Researcher: A tryptophan on one of the target's strands sits in the middle of this site. The target is the ribosomal silencing factor RsfS from Chloroflexota, and the binder is a nanobody, numbered sequentially along its chain.

Target: MNLSPDTRRERRRSLEPAKLAHLIVDLLEEHLAVEIVMLDLREITPLADFFVICTAESNRQTRMLQEIIAEELKKEHNTRPLSTEGEPASGWVLLDYNTVVVHIFSKETRAFYRLEELWKEAPVVLKIQ

Starting design: QVQLQESGGGLVQAGGSLRLSCAASGITLSNAVAAWYRQTPGKQRERIAIILLRDLAAYVDSVKGRFTISRDDAKNTMYLQMNSLIPEDTAVYYCNLPNPTYRKVEDFWGRGTQVTVSS

Modelled complex:
């Protein structure tokens, strides 16, 4: 066991899943990502609580969004992703923050995969154009 | 170079089961997004299952409850377990990497494996 009382308290200081998802949405909107959708997966799967899905209008914006999310969460909330997948040029970047999974699409790739249709039974917490 | 190879197809009677495999080289599948598609003659290729980070999976309604997508990190292989097969499942099945770090999202496809379900 690597957990101590102090370690347990520090882990409780991390953002709750809904607050983490809303923070990410705010960062995306502030940096001009479009078509932002937050899906509630808590009644759908035990593997994640929320998806945050957005569209970036360029590879440069995709990289900026990825970097801003990582830097803000690390600096202000001591939170790092479990993993990241995809590069900006691929048109689909995933940031896995355990309870929240962020999807940054190009417009073309989002239209092609229509990912949110596979989770159409998940409640939409918010949608920002 | 990324290469995908499907196997495990064949002829099976209705109600039977098959497991399809998609072996990958040139990419590590453990955290990759991957999908299964199928195509019948005269129709467009249809996505039927997707697997995301940490094995989050979703399915189209026509296969939900009967098909299971999974992967085996040690073998760098994705699977599609197909149970309770019906003749309408007859198709060529393709694996796909929709979010490859190396190329366009839709560029990595296998050559396909035929599944034929007889009554």
């Amino acid at each position: 066991m690597n957990l101590s009382p102090d370690t347990r308290r520090e882990r409780r200081r991390s953002l709750e899943p809904a607050k983490l998802a809303h923070l990410i949405v705010d960062l995306l909107e502030e940096h001009l990502a479009v078509e932002i959708v937050m899906l509630d997966l808590r009644e759908i799967t035990p593997l994640a609580d929320f998806f945050v899905i957005c569209t970036a209008e360029s590879n440069r914006q995709t990289r900026m969004l990825q970097e801003i999310i990582a830097e803000e969460l690390k600096k202000e909330h001591n939170t790092r992703p479990l993993s990241t997948e995809g590069e900006p040029a691929s048109g689909w970047v995933l940031l896995d923050y355990n309870t929240v999974v962020v999807h940054i699409f190009s417009k073309e790739t989002r239209a092609f995969y229509r990912l949110e249709e596979l989770w159409k039974e998940a409640p939409v917490v918010l949608k920002i154009q | 170079q990324v290469q995908l190879q499907e196997s495990g197809g064949g002829l099976v009677q209705a109600g039977g089961s098959l497991r399809l495999s998609c072996a990958a080289s040139g990419i590590t599948l453990s955290n990759a997004v991957a999908a299964w598609y199928r195509q019948t003659p005269g129709k467009q290729r249809e996505r039927i299952a997707i697997i995301l980070l940490r094995d989050l999976a979703a399915y189209v309604d026509s296969v939900k409850g009967r098909f299971t997508i999974s992967r085996d990190d040690a073998k760098n292989t994705m699977y599609l377990q197909m149970n309770s097969l019906i003749p309408e499942d007859t198709a060529v099945y393709y694996c796909n990497l929709p979010n490859p770090t190396y190329r366009k999202v839709e560029d990595f496809w296998g050559r396909g494996t035929q599944v034929t379900v007889s009554s």

Modeller: That is the target's Trp92, which all three binder CDRs touch. Every structure and outcome here is computed, not measured, with each effect resting on a prediction of the interface.

Researcher: The first trial changes the binder's arginine 54 to asparagine. This CDR2 arginine forms a salt bridge with the target's Asp96 and hydrogen bonds to the backbone of its Leu47 and Asn98. What happens?

Modeller: The variant ranks far lower than the start, with no reliable docking. Asparagine can donate hydrogen bonds, but probably lacks the reach and charge needed here.

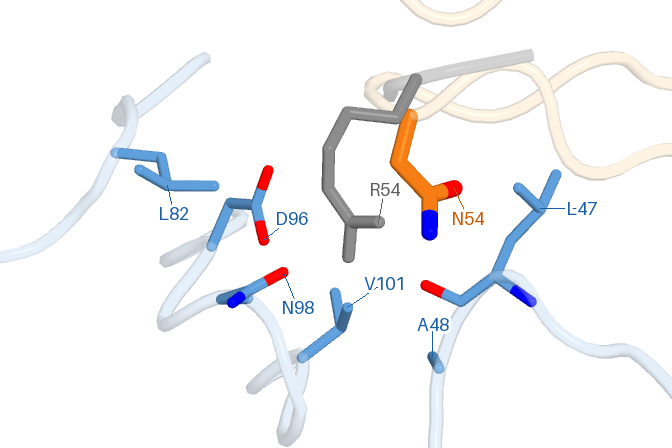
Arginine 54 to asparagine, overlaid on the earlier pose near Leu47, Asp96 and Asn98, with the old side chain gray, the new one orange and target residues blue. Here and below, any dashes link polar atoms that lie close in one sampled model; some don't hold up in repeat predictions, and the text doesn't count them.

Researcher: What about asparagine 99 to aspartate, in CDR3? The asparagine lies against the target's Trp92, hydrogen bonding to its backbone and to Ser90.

Modeller: It is predicted to bind worse, and its placement is uncertain. Aspartate keeps the shape but loses the amide donor, which may be what those bonds need.

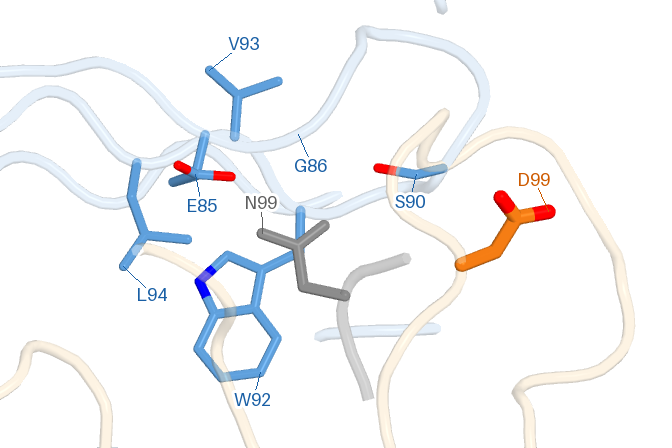
Asparagine 99 to aspartate, overlaid on the earlier pose beside the target's Ser90 and Trp92.

Researcher: And arginine 54 to leucine, at the position that pairs with the target's Asp96?

Modeller: That ranks far lower, without a dependable pose. Leucine offers neither a salt bridge nor side-chain hydrogen bonds, and packing alone seems insufficient.

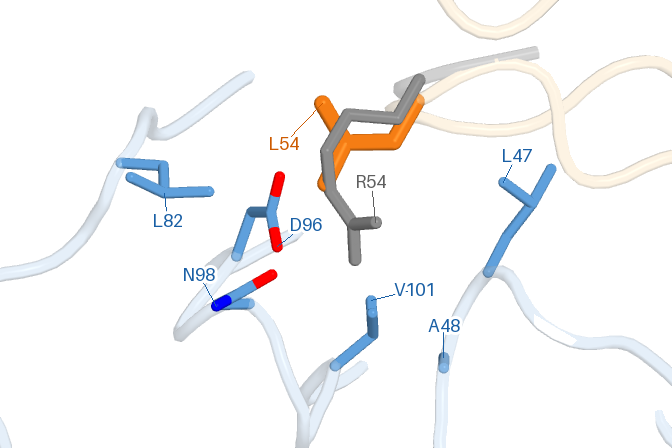
Arginine 54 to leucine, overlaid on the earlier pose near the target's Leu47, Asp96 and Asn98.

Researcher: Next is proline 98 to valine. This CDR3 proline rests on the target's Trp92 and Tyr113, and its backbone hydrogen bonds to that tyrosine.

Modeller: Predicted binding is worse. Valine still meets Tyr113 but loses the hydrogen bond and the Trp92 contact, while the binder's Asp61 comes near the target's similarly charged Glu121. Proline's ring may hold the loop in a suitable shape.

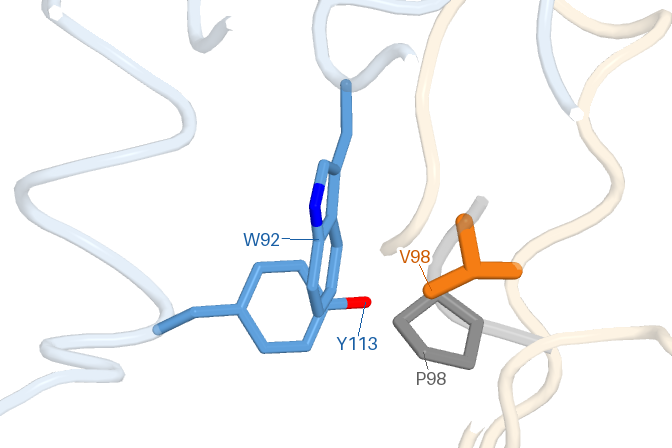
Proline 98 to valine, with the target's Trp92 and Tyr113.

Researcher: How does threonine 101 to tyrosine fare? The threonine, also in CDR3, only grazes the target's Gly86 and Glu87.

Modeller: It ranks higher and becomes the best design so far. Tyrosine merely brushes the target's Glu85 and Gly86, so its contacts don't explain the gain.

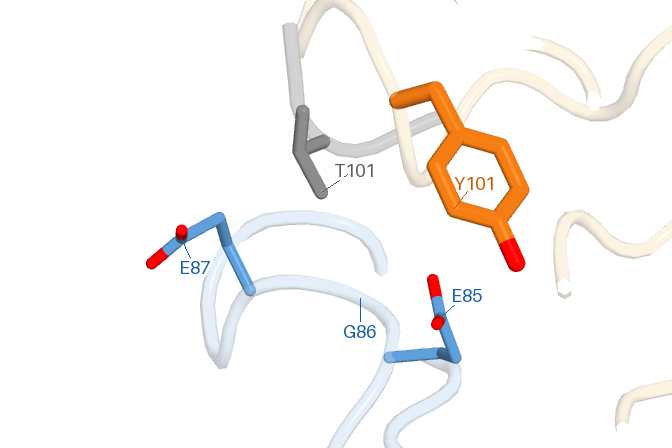
Threonine 101 to tyrosine, beside the target's Glu85, Gly86 and Glu87.

Researcher: With Tyr101 carried forward, what does arginine 54 to isoleucine do? The arginine still links the target's Leu47, Asp96 and Asn98.

Modeller: The design is predicted to bind far worse, and no convincing complex emerges. Isoleucine probably leaves those polar groups without a partner.

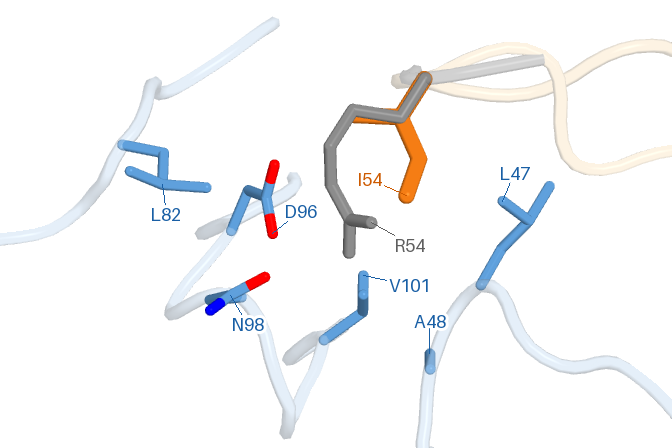
Arginine 54 to isoleucine, overlaid on the earlier pose near the target's Leu47, Asp96 and Asn98.

Researcher: Then arginine 54 to leucine again, replacing the same salt bridge and hydrogen bonds, now alongside Tyr101?

Modeller: Far lower than the best design so far, again with uncertain docking. Tyr101 apparently cannot compensate for the missing arginine.

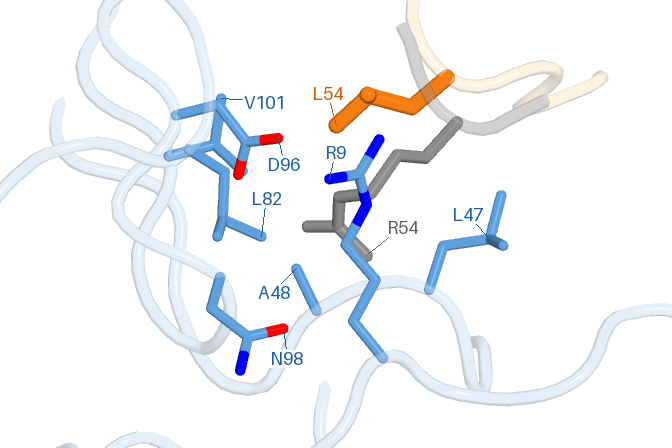
Arginine 54 to leucine, with the target's Leu47, Asp96 and Asn98 among the surrounding residues.

Researcher: Take leucine 52 to histidine, in CDR2. The leucine nestles against the target's Trp92 and Trp119.

Modeller: This one ranks far lower and has no trustworthy pose. A flat, polar ring likely fits that hydrophobic patch poorly.

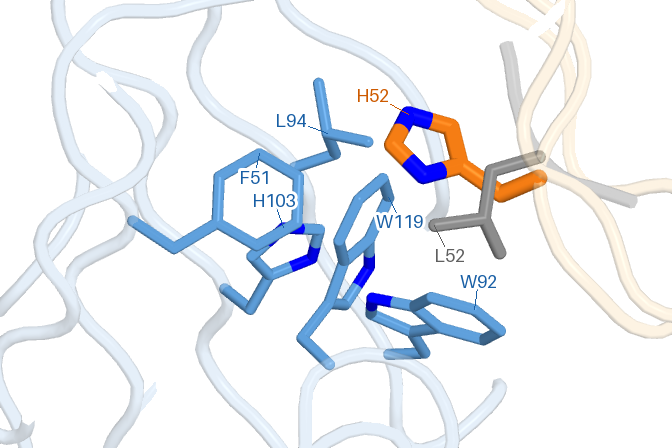
Leucine 52 to histidine, near the target's Phe51, Trp92 and Trp119.

Researcher: Farther along CDR2 comes leucine 56 to asparagine, where the leucine contacts the target's Leu47 and Phe51.

Modeller: The prediction is for far worse binding, with the placement unresolved. The sizes are similar, but burying an amide against nonpolar side chains is probably costly.

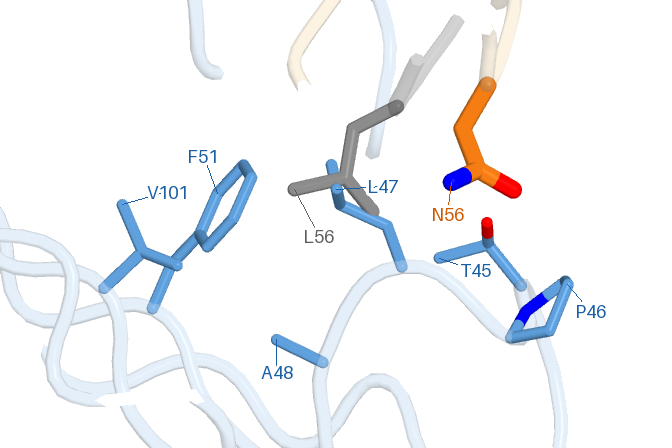
Leucine 56 to asparagine, near the target's Leu47, Ala48 and Phe51.

Researcher: In CDR1, what about alanine 32 to glutamate? The alanine makes only glancing contact with the target's Glu85.

Modeller: It ranks far lower, and no credible arrangement is found. Repulsion between the glutamates is a plausible cause, as is the added bulk.

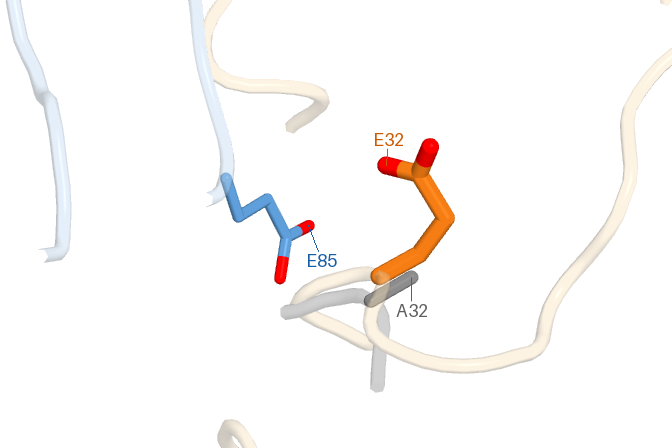
Alanine 32 to glutamate, with the target's Glu85.

Researcher: And tyrosine 59 to glutamine, in CDR2? That tyrosine just skims the target's Leu118.

Modeller: The ranking is about level, so Tyr59 stays. Glutamine skims Leu118 too, and the binder's Ile50 picks up contact with the target's Trp119. This side chain seems to contribute little to the interface.

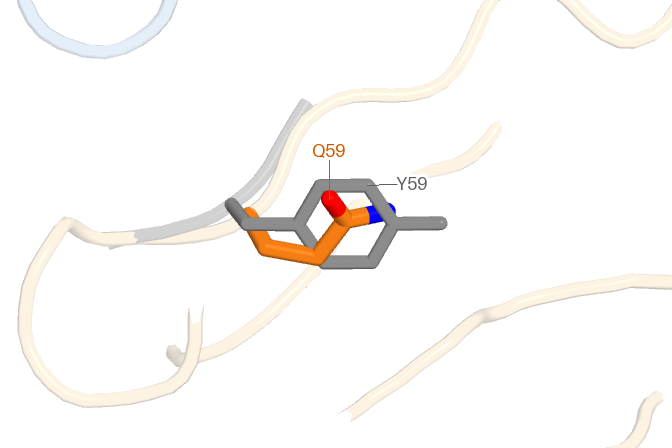
Tyrosine 59 to glutamine, with no target residue near enough to draw.

Researcher: Now leucine 56 to isoleucine, at the position facing the target's Leu47 and Phe51.

Modeller: It is predicted to bind far better and is the new best design so far. Isoleucine keeps the Leu47 contact but not the Phe51 one, while the binder's Leu53 gains contact with the target's Glu85. Branching nearer the backbone may settle CDR2 differently, though these contacts hardly account for so large a gain.

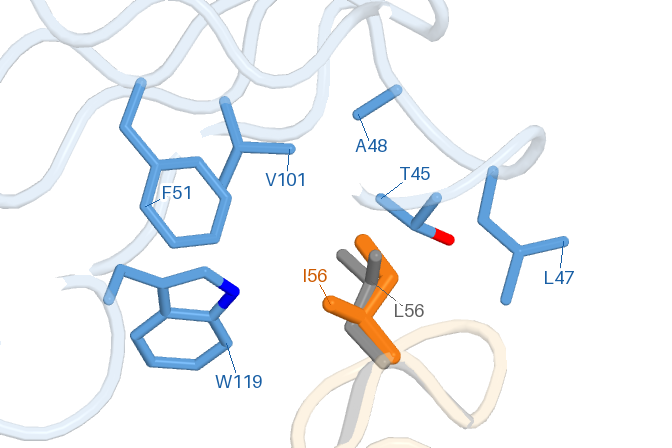
Leucine 56 to isoleucine, near the target's Leu47, Phe51 and Trp119.

Researcher: Keeping Tyr101 and Ile56, the next trial is alanine 57 to phenylalanine. This CDR2 alanine scarcely reaches the target's Trp119.

Modeller: That substitution ranks far lower, with no secure docking. The contacts offer no explanation, though the large ring might disturb the loop.

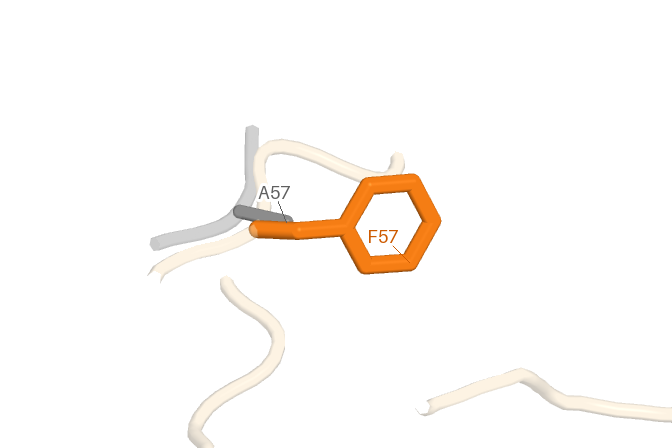
Alanine 57 to phenylalanine, with no target residue close enough to show.

Researcher: What about isoleucine 56 to valine? The isoleucine leans on the target's Leu47.

Modeller: Predicted binding is far worse, and the pose is unreliable. Valine branches like isoleucine but is a carbon shorter, which suggests that reach matters here as well as shape and hydrophobicity.

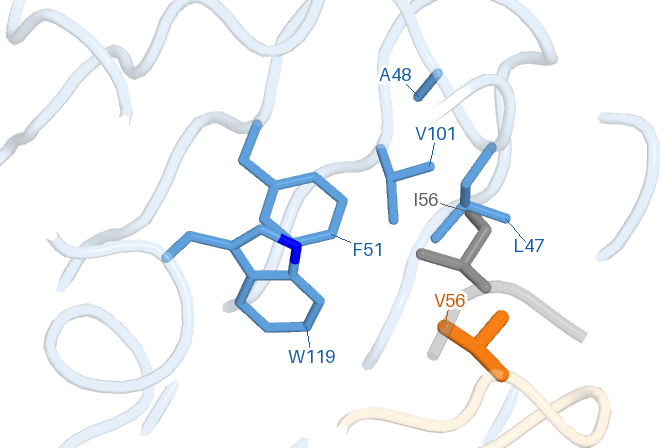
Isoleucine 56 to valine, near the target's Leu47, Phe51 and Trp119.

Researcher: And alanine 58 to glycine? This CDR2 alanine sits against the target's Leu118 and Trp119.

Modeller: It ranks higher and is kept. Glycine touches both only lightly, so added packing at this position isn't the reason. Losing the methyl group may give the backbone freedom or let its neighbours settle closer.

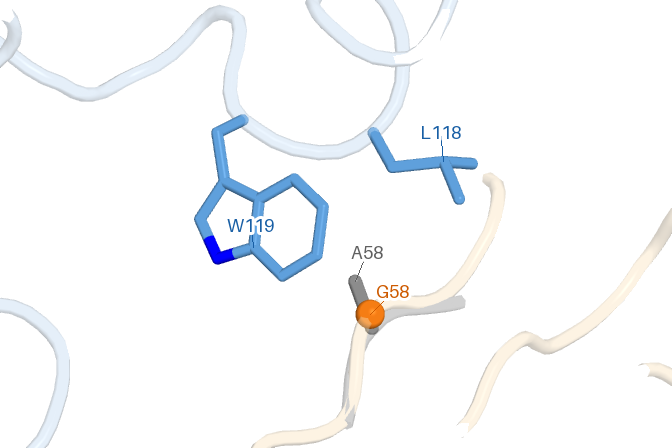
Alanine 58 to glycine, with the target's Leu118 and Trp119.

Researcher: Where does that leave the design?

Modeller: The best overall carries Ile56, Gly58 and Tyr101. It ranks far higher than the start, and its interface is confidently predicted.

Final design: QVQLQESGGGLVQAGGSLRLSCAASGITLSNAVAAWYRQTPGKQRERIAIILLRDIAGYVDSVKGRFTISRDDAKNTMYLQMNSLIPEDTAVYYCNLPNPYYRKVEDFWGRGTQVTVSS

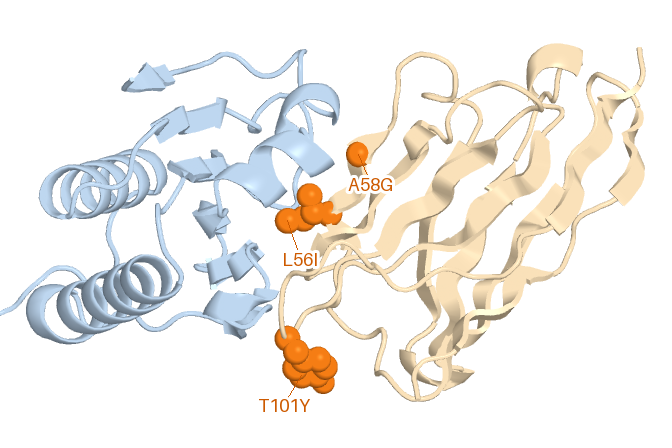
The final complex, with the target pale blue, the binder pale orange and the side chains that differ from the start as orange spheres.

Researcher: So what does this target want from a binder?

Modeller: The predictions favor a hydrophobic centre with polar anchors around it. The binder's Val33, Ile50 and Leu52 cover the target's Trp92, while Leu53 lies on its Leu94 and Val101. Binder position 54 calls for arginine, whose length and charge suit the target's Asp96 and nearby backbone. At binder position 56, which meets the target's Leu47 and Phe51 in the final complex, isoleucine beats leucine, and at 58 glycine edges out alanine.

In CDR3, they favor Pro98 against the target's Tyr113, asparagine over aspartate at 99, and tyrosine over threonine at 101. The backbone of this loop ends up hydrogen bonded to the target's Glu87, Ala89 and Ser90.

The binder changes they disfavor most are shorter, uncharged residues at 54, histidine at 52, asparagine or valine at 56, phenylalanine at 57 and glutamate at 32.